Scientist: The target is a DUF7344 domain-containing protein from Haloprofundus: MTQYSHKFALKRSRATELTATEYHRLHASKQRRTALDVLESRNPPVDLEELAAAIAARAEGMGTADDEAIDRIALRLHHAHLPMMADLGVIDYDPDVKSVEFCPRRSDSRTT

The starting binder is an antibody Fv: VH: QVQLQQPGAELVKPGASVKLSCKASGYTFTDRAIHWVKQRPGHGLEWIGEIDLEKDEINYNEKIQKKATLTADKSSSTAFMQLSSLTSEDSAVYYCARSKSYKYLNVWGAGTTVTVSS VL: DILLTQSPAILSVSPGERVSFSCRASQSIGSKLHWYQQRTNGSPRLLIKYADILSSGIPSRFSGSGSGTDFTLSINSVESEDIANYYCQQHQQLPLTFGSGTKLEIK

The predicted pose of the binder on its target:
């Protein structure tokens, strides 16, 4: 049985609770957790490379990101993470413009 | 290693033209954009334009009198900027620089010093 | 065009001091602000991308902050090799524009 609820609304028009399974899928990746943190700290829309650079910098510490790391993370975001997060309704991702249109709210509460 | 090679200096007469070169190495030339930036003594950096080899697009700074023509030779991995009808105001260092899809300039050439003297 | 105003024109500090460079945009540019170092007789070198992300190979004493219209580059302990001009650049829209620069001097 799912054990999580979405304590914060995703975006106001889509404020629905995540199931525990969906919550665990969303938070299973460090890159997805870091992406959520970056999106909450920046003004939307956030473009793909900006998001990838911020994730790379946090992974390496000291705020440094090399271009190869940014490229690898951008590919993973574009092909896997952002589509999955959009499918869960946590973000809107436009893959043609390569921008994230709004920032989700996070929840650590459960619904069962 | 990624490099952009430019000749060091060009001395030209007023009214003449010059074609500046920027030879790229260490990466796939057609996957990036090449930008040109002017720096006059006592003035800051001024963007002239870009040739985006991935998208086959050329963008110029529309706020500047158009003196530049940007081209590229993909077979030699070389970008060019031709400056025409030169005056003393065109005396400057001209840099080429590279970007990816996003427009920060992560690799720069050493610059070509153009001197227009009467 | 987006105007970037850098201040002051010259910063004069002692070795080991913290120094900050200001860049102000004439309209909001989000985080699309980049910083460059240019030493005497050198080409510009990318220091910071997207306001606060260090480029590879840049010493950790450099940092950036800001969003919207107000941006800051900082060096937390200035070294003699940091003597240079510093420029900000935006890519929110074409044409790309640079600030007028701030020269860092060591007393």

With each chain numbered sequentially, what does the site look like?

Colleague: It is acidic, with target Asp47, Glu49, Glu50, Asp66, Asp67 and Asp71. It also includes target Arg42, a helical patch of Ala53, Ala54 and Ala57, and a loop from Met62 to Asp66. All structures and outcomes here are computed, not measured. Each variant is compared with the parent, the best design so far.

Scientist: Light-chain Tyr50, in CDR-L2, rests against target Glu49 and Glu50. How does a variant with serine there bind?

Colleague: More weakly than the parent, by prediction. No reliable pose emerges; serine probably cannot replace the ring's broad contact.

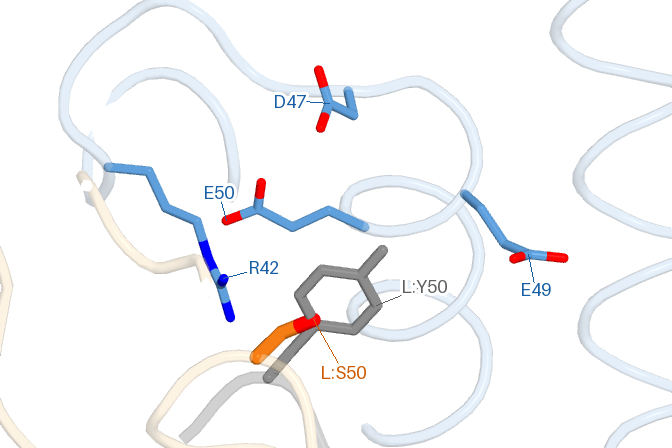
Serine in place of light-chain Tyr50, near target Glu49 and Glu50, with old side chains gray, new ones orange and target residues blue. Only one of the repeated predictions is pictured each time, with dashes for its possible hydrogen bonds; the discussion ignores those that don't recur across predictions.

Scientist: Are histidine in place of light-chain Tyr50, valine in place of light-chain Ile53 and tryptophan in place of light-chain Ser56 tolerated together? Ile53 covers the target's alanine patch, and Ser56 touches target Asp66.

Colleague: No, much predicted affinity is lost. The pose is uncertain, and no single edit can be blamed.

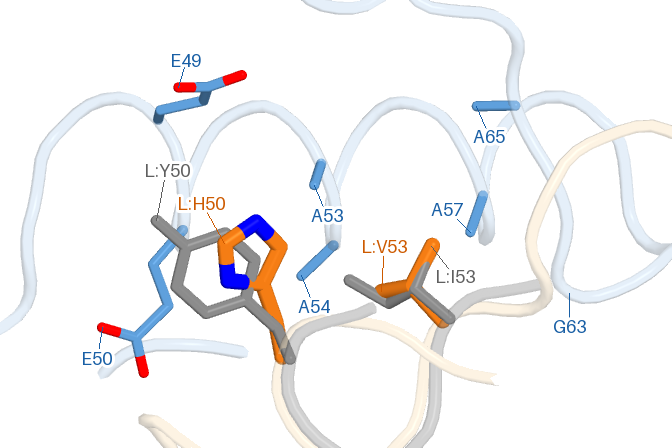
Light-chain histidine 50 and valine 53, near target Glu49, Glu50 and Ala53.

Scientist: Heavy-chain Tyr102, in CDR-H3, lies against target Asp47 and Glu49. With glycine there and tryptophan in place of light-chain Ile53 over the alanines, does the binder attach better?

Colleague: No, it is expected to attach far less well, without a dependable pose. Losing one ring, crowding the patch with another, or both could be responsible.

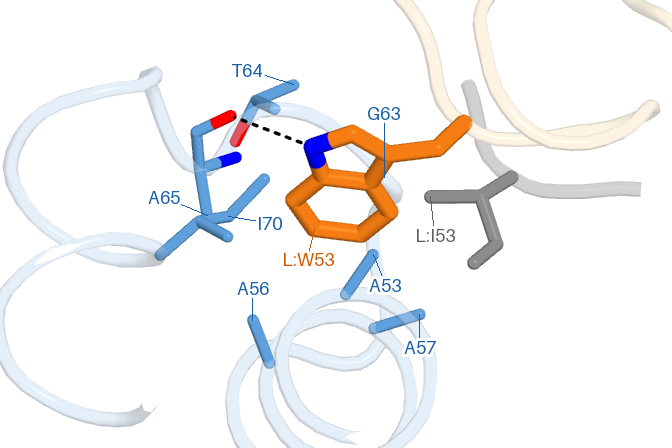
Tryptophan in place of light-chain Ile53, near target Ala53 and Ala57.

Scientist: How about leucine in place of light-chain Tyr50, against the two target glutamates?

Colleague: Modelled binding is much weaker than the parent's, with no convincing pose. Hydrophobicity alone apparently isn't enough.

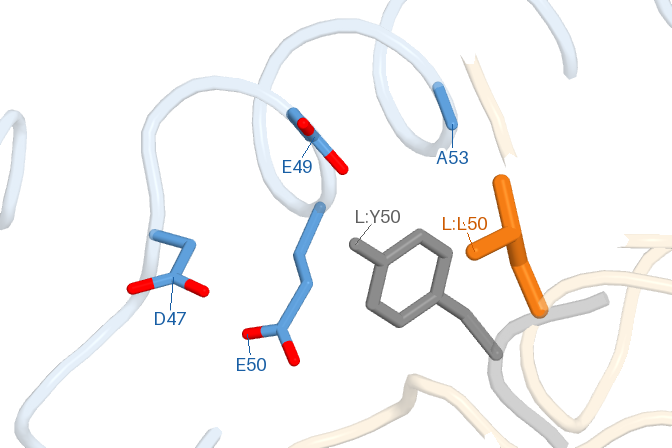
Leucine in place of light-chain Tyr50, near target Glu49 and Glu50.

Scientist: Heavy-chain Tyr104 hydrogen-bonds to target Glu49, and light-chain Leu54 makes backbone bonds with target Gly63 and Ala65. Are aspartate and histidine in their respective places tolerated, along with leucine in place of light-chain Ile53?

Colleague: Yes, predicted affinity is about unchanged. The leucine meets target Arg42, Ala53 and Ala54, and the histidine target Met62. However, the aspartate sits near Glu49's like charge, and light-chain Lys49 loses its bonds to target Ala65 and Asp67. Gains and losses may cancel; the parent stays.

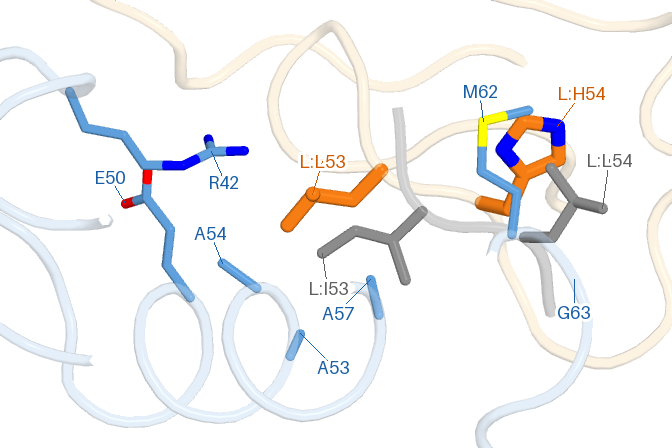
Light-chain leucine 53 and histidine 54, near target Arg42, Ala53, Ala54 and Met62.

Scientist: Heavy-chain Arg32, in CDR-H1, grazes target Asp71. Does lysine in its place attach better?

Colleague: No, about as before in the prediction. Lysine makes no lasting contact, but there was probably little to lose.

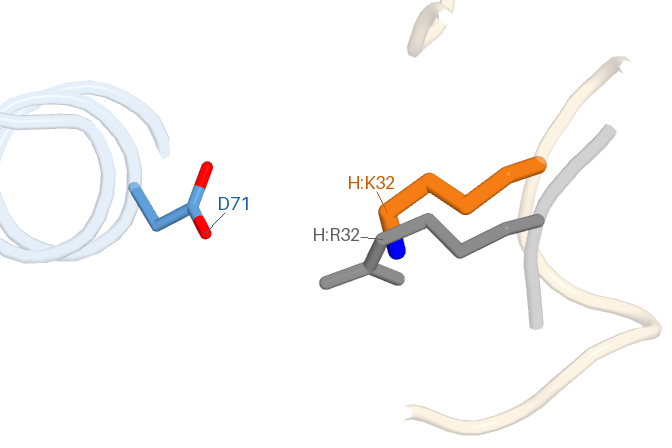
Lysine in place of heavy-chain Arg32, with target Asp71.

Scientist: Light-chain Lys32, in CDR-L1, only brushes target Asp47. How does the variant with histidine there and tryptophan in place of light-chain Tyr50 bind?

Colleague: It is predicted to bind about as the parent does, so neither edit is kept. Histidine skims target Asp47 and Glu50, while tryptophan covers those and Glu49. A large aromatic ring seems to preserve the packing.

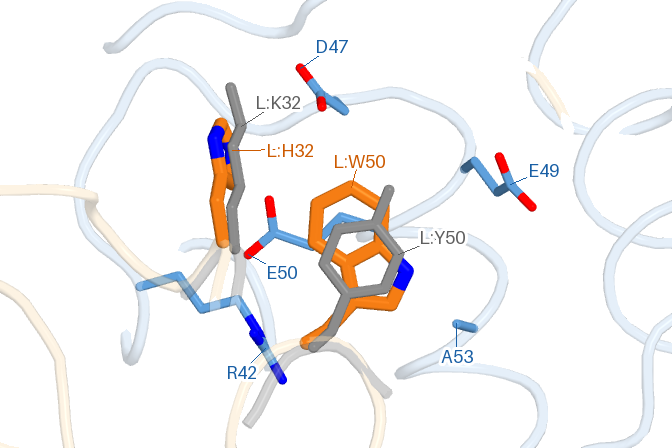
Light-chain tryptophan 50 and histidine 32, near target Asp47, Glu49 and Glu50.

Scientist: Heavy-chain Lys103, in CDR-H3, has no stable target contact. Is serine in its place tolerated?

Colleague: Yes, and computed affinity even improves, making this the new parent. Serine hydrogen-bonds to target Glu49, though heavy-chain Tyr102 stops packing there. A short, well-placed donor may be worth more than an unpaired positive charge.

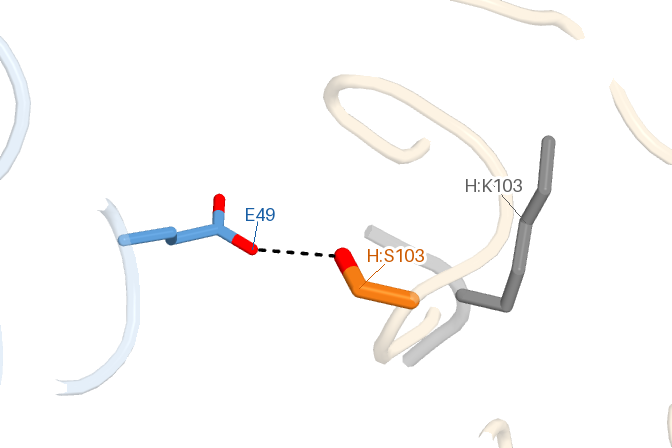
Serine in place of heavy-chain Lys103, with target Glu49.

Scientist: Light-chain Tyr50 now also hydrogen-bonds to target Asp47 and Glu49, while light-chain Leu54 holds the target loop. Does the binder attach better with aspartate in place of Tyr50 and tyrosine in place of Leu54?

Colleague: No, far less well, by prediction. Tyrosine keeps the backbone bonds, but aspartate sits near target Glu50, suggesting repulsion. Heavy-chain Ser103 loses its bond, and light-chain Asp52 its salt bridge to target Arg42.

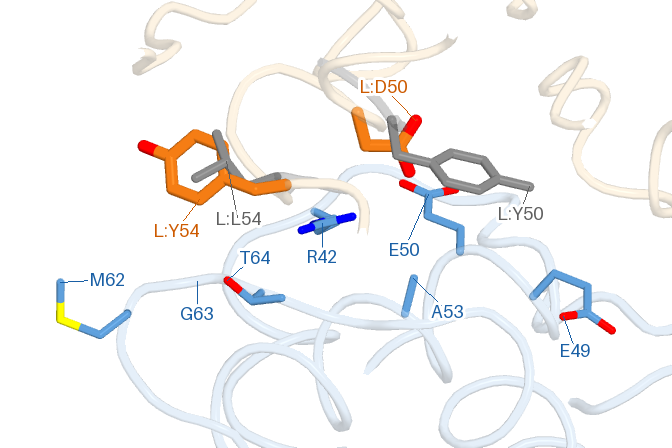
Light-chain aspartate 50 and tyrosine 54, near target Glu50 and Gly63.

Scientist: Heavy-chain Leu105 doesn't steadily touch the target. How does a variant with phenylalanine there bind?

Colleague: Modelled binding matches the parent's, and the edit is dropped. The ring finds no steady contact either, which likely explains it.

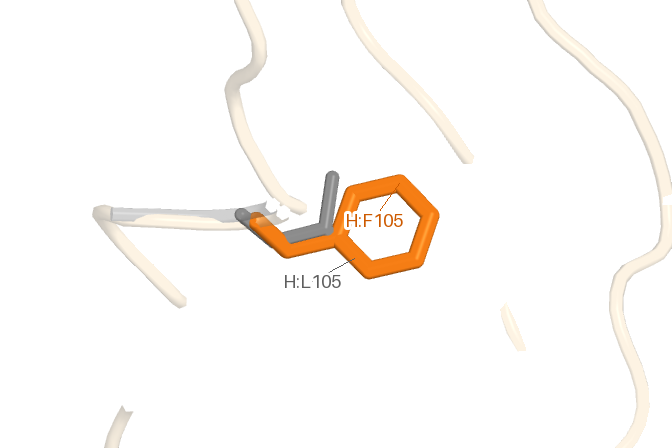
Phenylalanine in place of heavy-chain Leu105, with no target residue close enough to draw.

Scientist: Heavy-chain Lys100 touches target Glu49 and pairs with target Asp71. Light-chain Gly30 has no firm contact, and light-chain Lys32 skims target Asp47. Are arginines in place of both lysines, plus valine in place of Gly30, tolerated?

Colleague: Yes, and predicted affinity rises, so all three carry forward. Heavy-chain Arg100 keeps the lysine's contacts, light-chain Arg32 forms a salt bridge with Asp47, and the valine grazes target Asn43, Pro44 and Pro45. The new bridge may help outweigh the one light-chain Lys49 loses with target Asp67, but no edit is isolated.

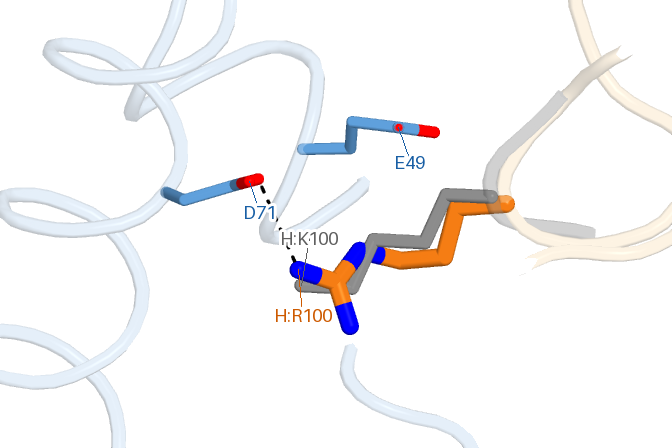
Arginine in place of heavy-chain Lys100, with target Glu49 and Asp71.

Scientist: Heavy-chain Tyr104 leans on target Glu49, and light-chain Leu54 now just brushes target Met62 and Ala65. Does the binder attach better with glutamine in place of Tyr104 and phenylalanine in place of Leu54?

Colleague: No, it is expected to attach less well. Glutamine hydrogen-bonds to Glu49 and phenylalanine meets target Gly63, but light-chain His91 loses its bond to target Asp47. These contacts don't clearly explain the drop.

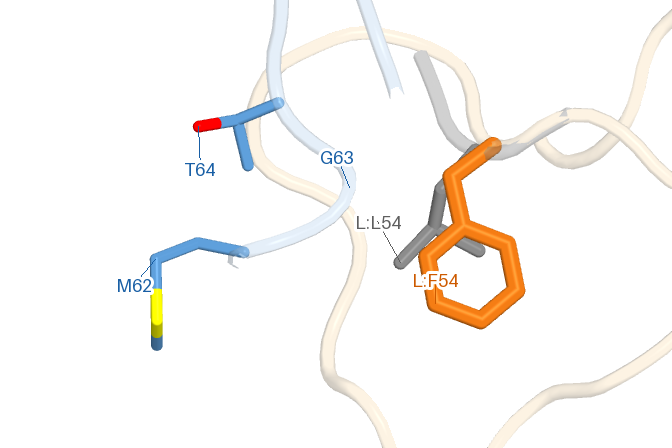
Phenylalanine in place of light-chain Leu54, near target Met62, Gly63 and Thr64.

Scientist: How does it bind with lysine in place of heavy-chain Tyr104 and asparagine in place of light-chain Tyr50? Both rings touch target Glu49.

Colleague: Far more weakly than the parent, in the prediction, and with no trustworthy pose. Complementary charge and polarity apparently cannot replace both rings.

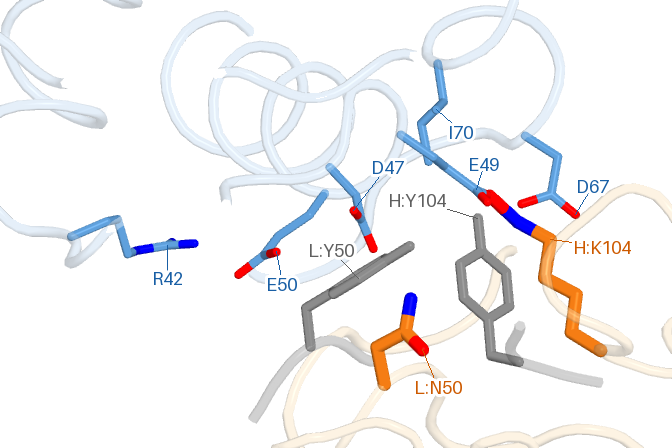
Light-chain asparagine 50 and heavy-chain lysine 104, near target Asp47, Glu49 and Glu50.

Scientist: Heavy-chain Ser103 bonds to target Glu49, light-chain Tyr50 covers the neighbouring acids, and light-chain Ser56 grazes the target loop. Are arginines in place of the first two and asparagine in place of Ser56 tolerated?

Colleague: No, computed affinity falls sharply and the pose is unresolved. The edits can't be separated, but added positive charge is evidently no guarantee.

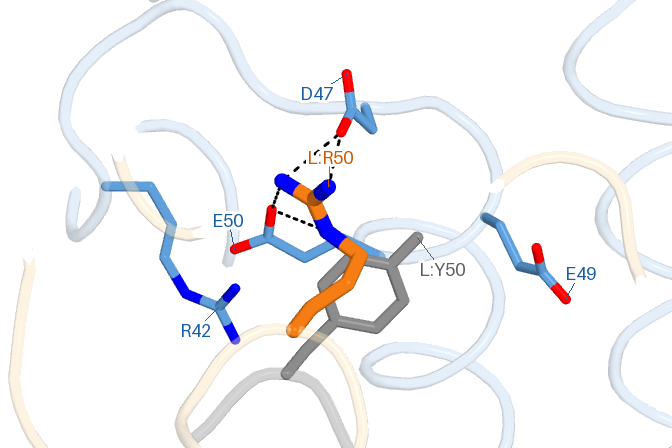
Arginine in place of light-chain Tyr50, near target Asp47, Glu49 and Glu50.

Scientist: Light-chain Ile53 sits on target Ala53 and Ala54. With valine there as the only edit, does the binder attach better?

Colleague: No, predicted attachment is far worse. Valine reaches only Ala53, and light-chain Ser31 loses its hydrogen bond to target Glu50. One carbon shorter seems too short to fill the patch.

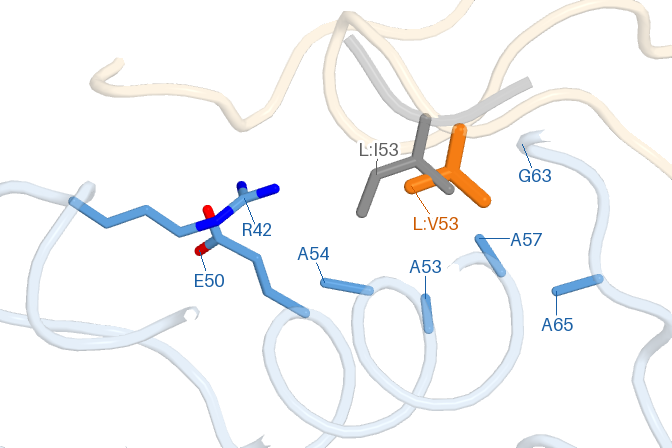
Valine in place of light-chain Ile53, near target Glu50, Ala53 and Ala54.

Scientist: In this parent, light-chain Tyr50 bonds to target Asp47 and packs against it and both glutamates. How does serine in its place bind now?

Colleague: Much more weakly, by prediction, with no settled pose. The edits gained since the start apparently don't make the ring dispensable.

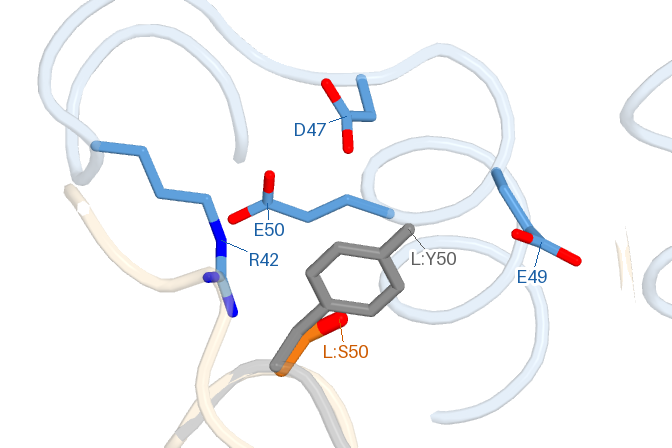
Serine in place of light-chain Tyr50, overlaid on the parent's pose near target Asp47, Glu49 and Glu50.

Scientist: Heavy-chain Arg32 now forms a salt bridge with target Asp71, while light-chain Ser56 skims target Thr64, Ala65 and Asp66. Are tyrosine in place of Arg32 and histidine in place of Ser56 tolerated?

Colleague: Yes, modelled affinity even improves, and both are kept. Tyrosine hydrogen-bonds to Asp71. Histidine bonds to Thr64's backbone and packs against Ala65 and Asp66, while light-chain Leu54 and Gly57 gain contacts with that loop. A closer grip on it may contribute, though either edit could matter.

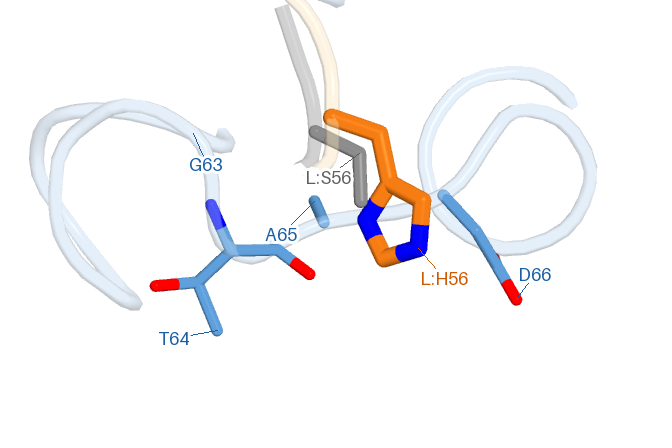
Histidine in place of light-chain Ser56, near target Thr64, Ala65 and Asp66.

Scientist: Which design is best overall?

Colleague: That last variant, predicted to bind far better than the start. It carries heavy-chain Tyr32, Arg100 and Ser103, and light-chain Val30, Arg32 and His56: VH: QVQLQQPGAELVKPGASVKLSCKASGYTFTDYAIHWVKQRPGHGLEWIGEIDLEKDEINYNEKIQKKATLTADKSSSTAFMQLSSLTSEDSAVYYCARSRSYSYLNVWGAGTTVTVSS VL: DILLTQSPAILSVSPGERVSFSCRASQSIVSRLHWYQQRTNGSPRLLIKYADILSHGIPSRFSGSGSGTDFTLSINSVESEDIANYYCQQHQQLPLTFGSGTKLEIK

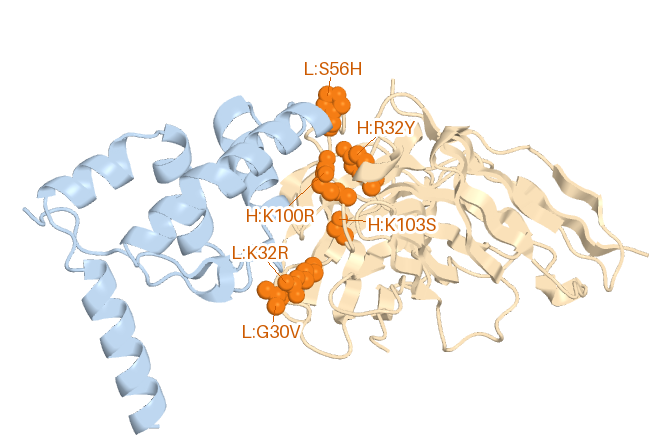
The final complex, target pale blue and binder pale orange, with side chains that differ from the start as orange spheres.

Scientist: So what does this target want from a binder?

Colleague: The predictions favor a large aromatic at light-chain 50, over target Asp47, Glu49 and Glu50, and isoleucine at light-chain 53, on the alanines. Around them, the best design pairs charges: light-chain Arg32 with target Asp47, heavy-chain Arg100 with target Glu49 and Asp71, heavy-chain Arg98 with target Asp67, and light-chain Asp52 with target Arg42. Heavy-chain Tyr32, Tyr104 and Asn106 add hydrogen bonds to the acids, and light-chain Leu54, His56 and Gly57 hold the target loop.

Serine is favored over lysine at heavy-chain 103, although its hydrogen bond is not evident in the final complex. The predictions argue against small, aliphatic or charged residues at light-chain 50, against shortening light-chain Ile53, and against adding positive charge without a well-placed partner.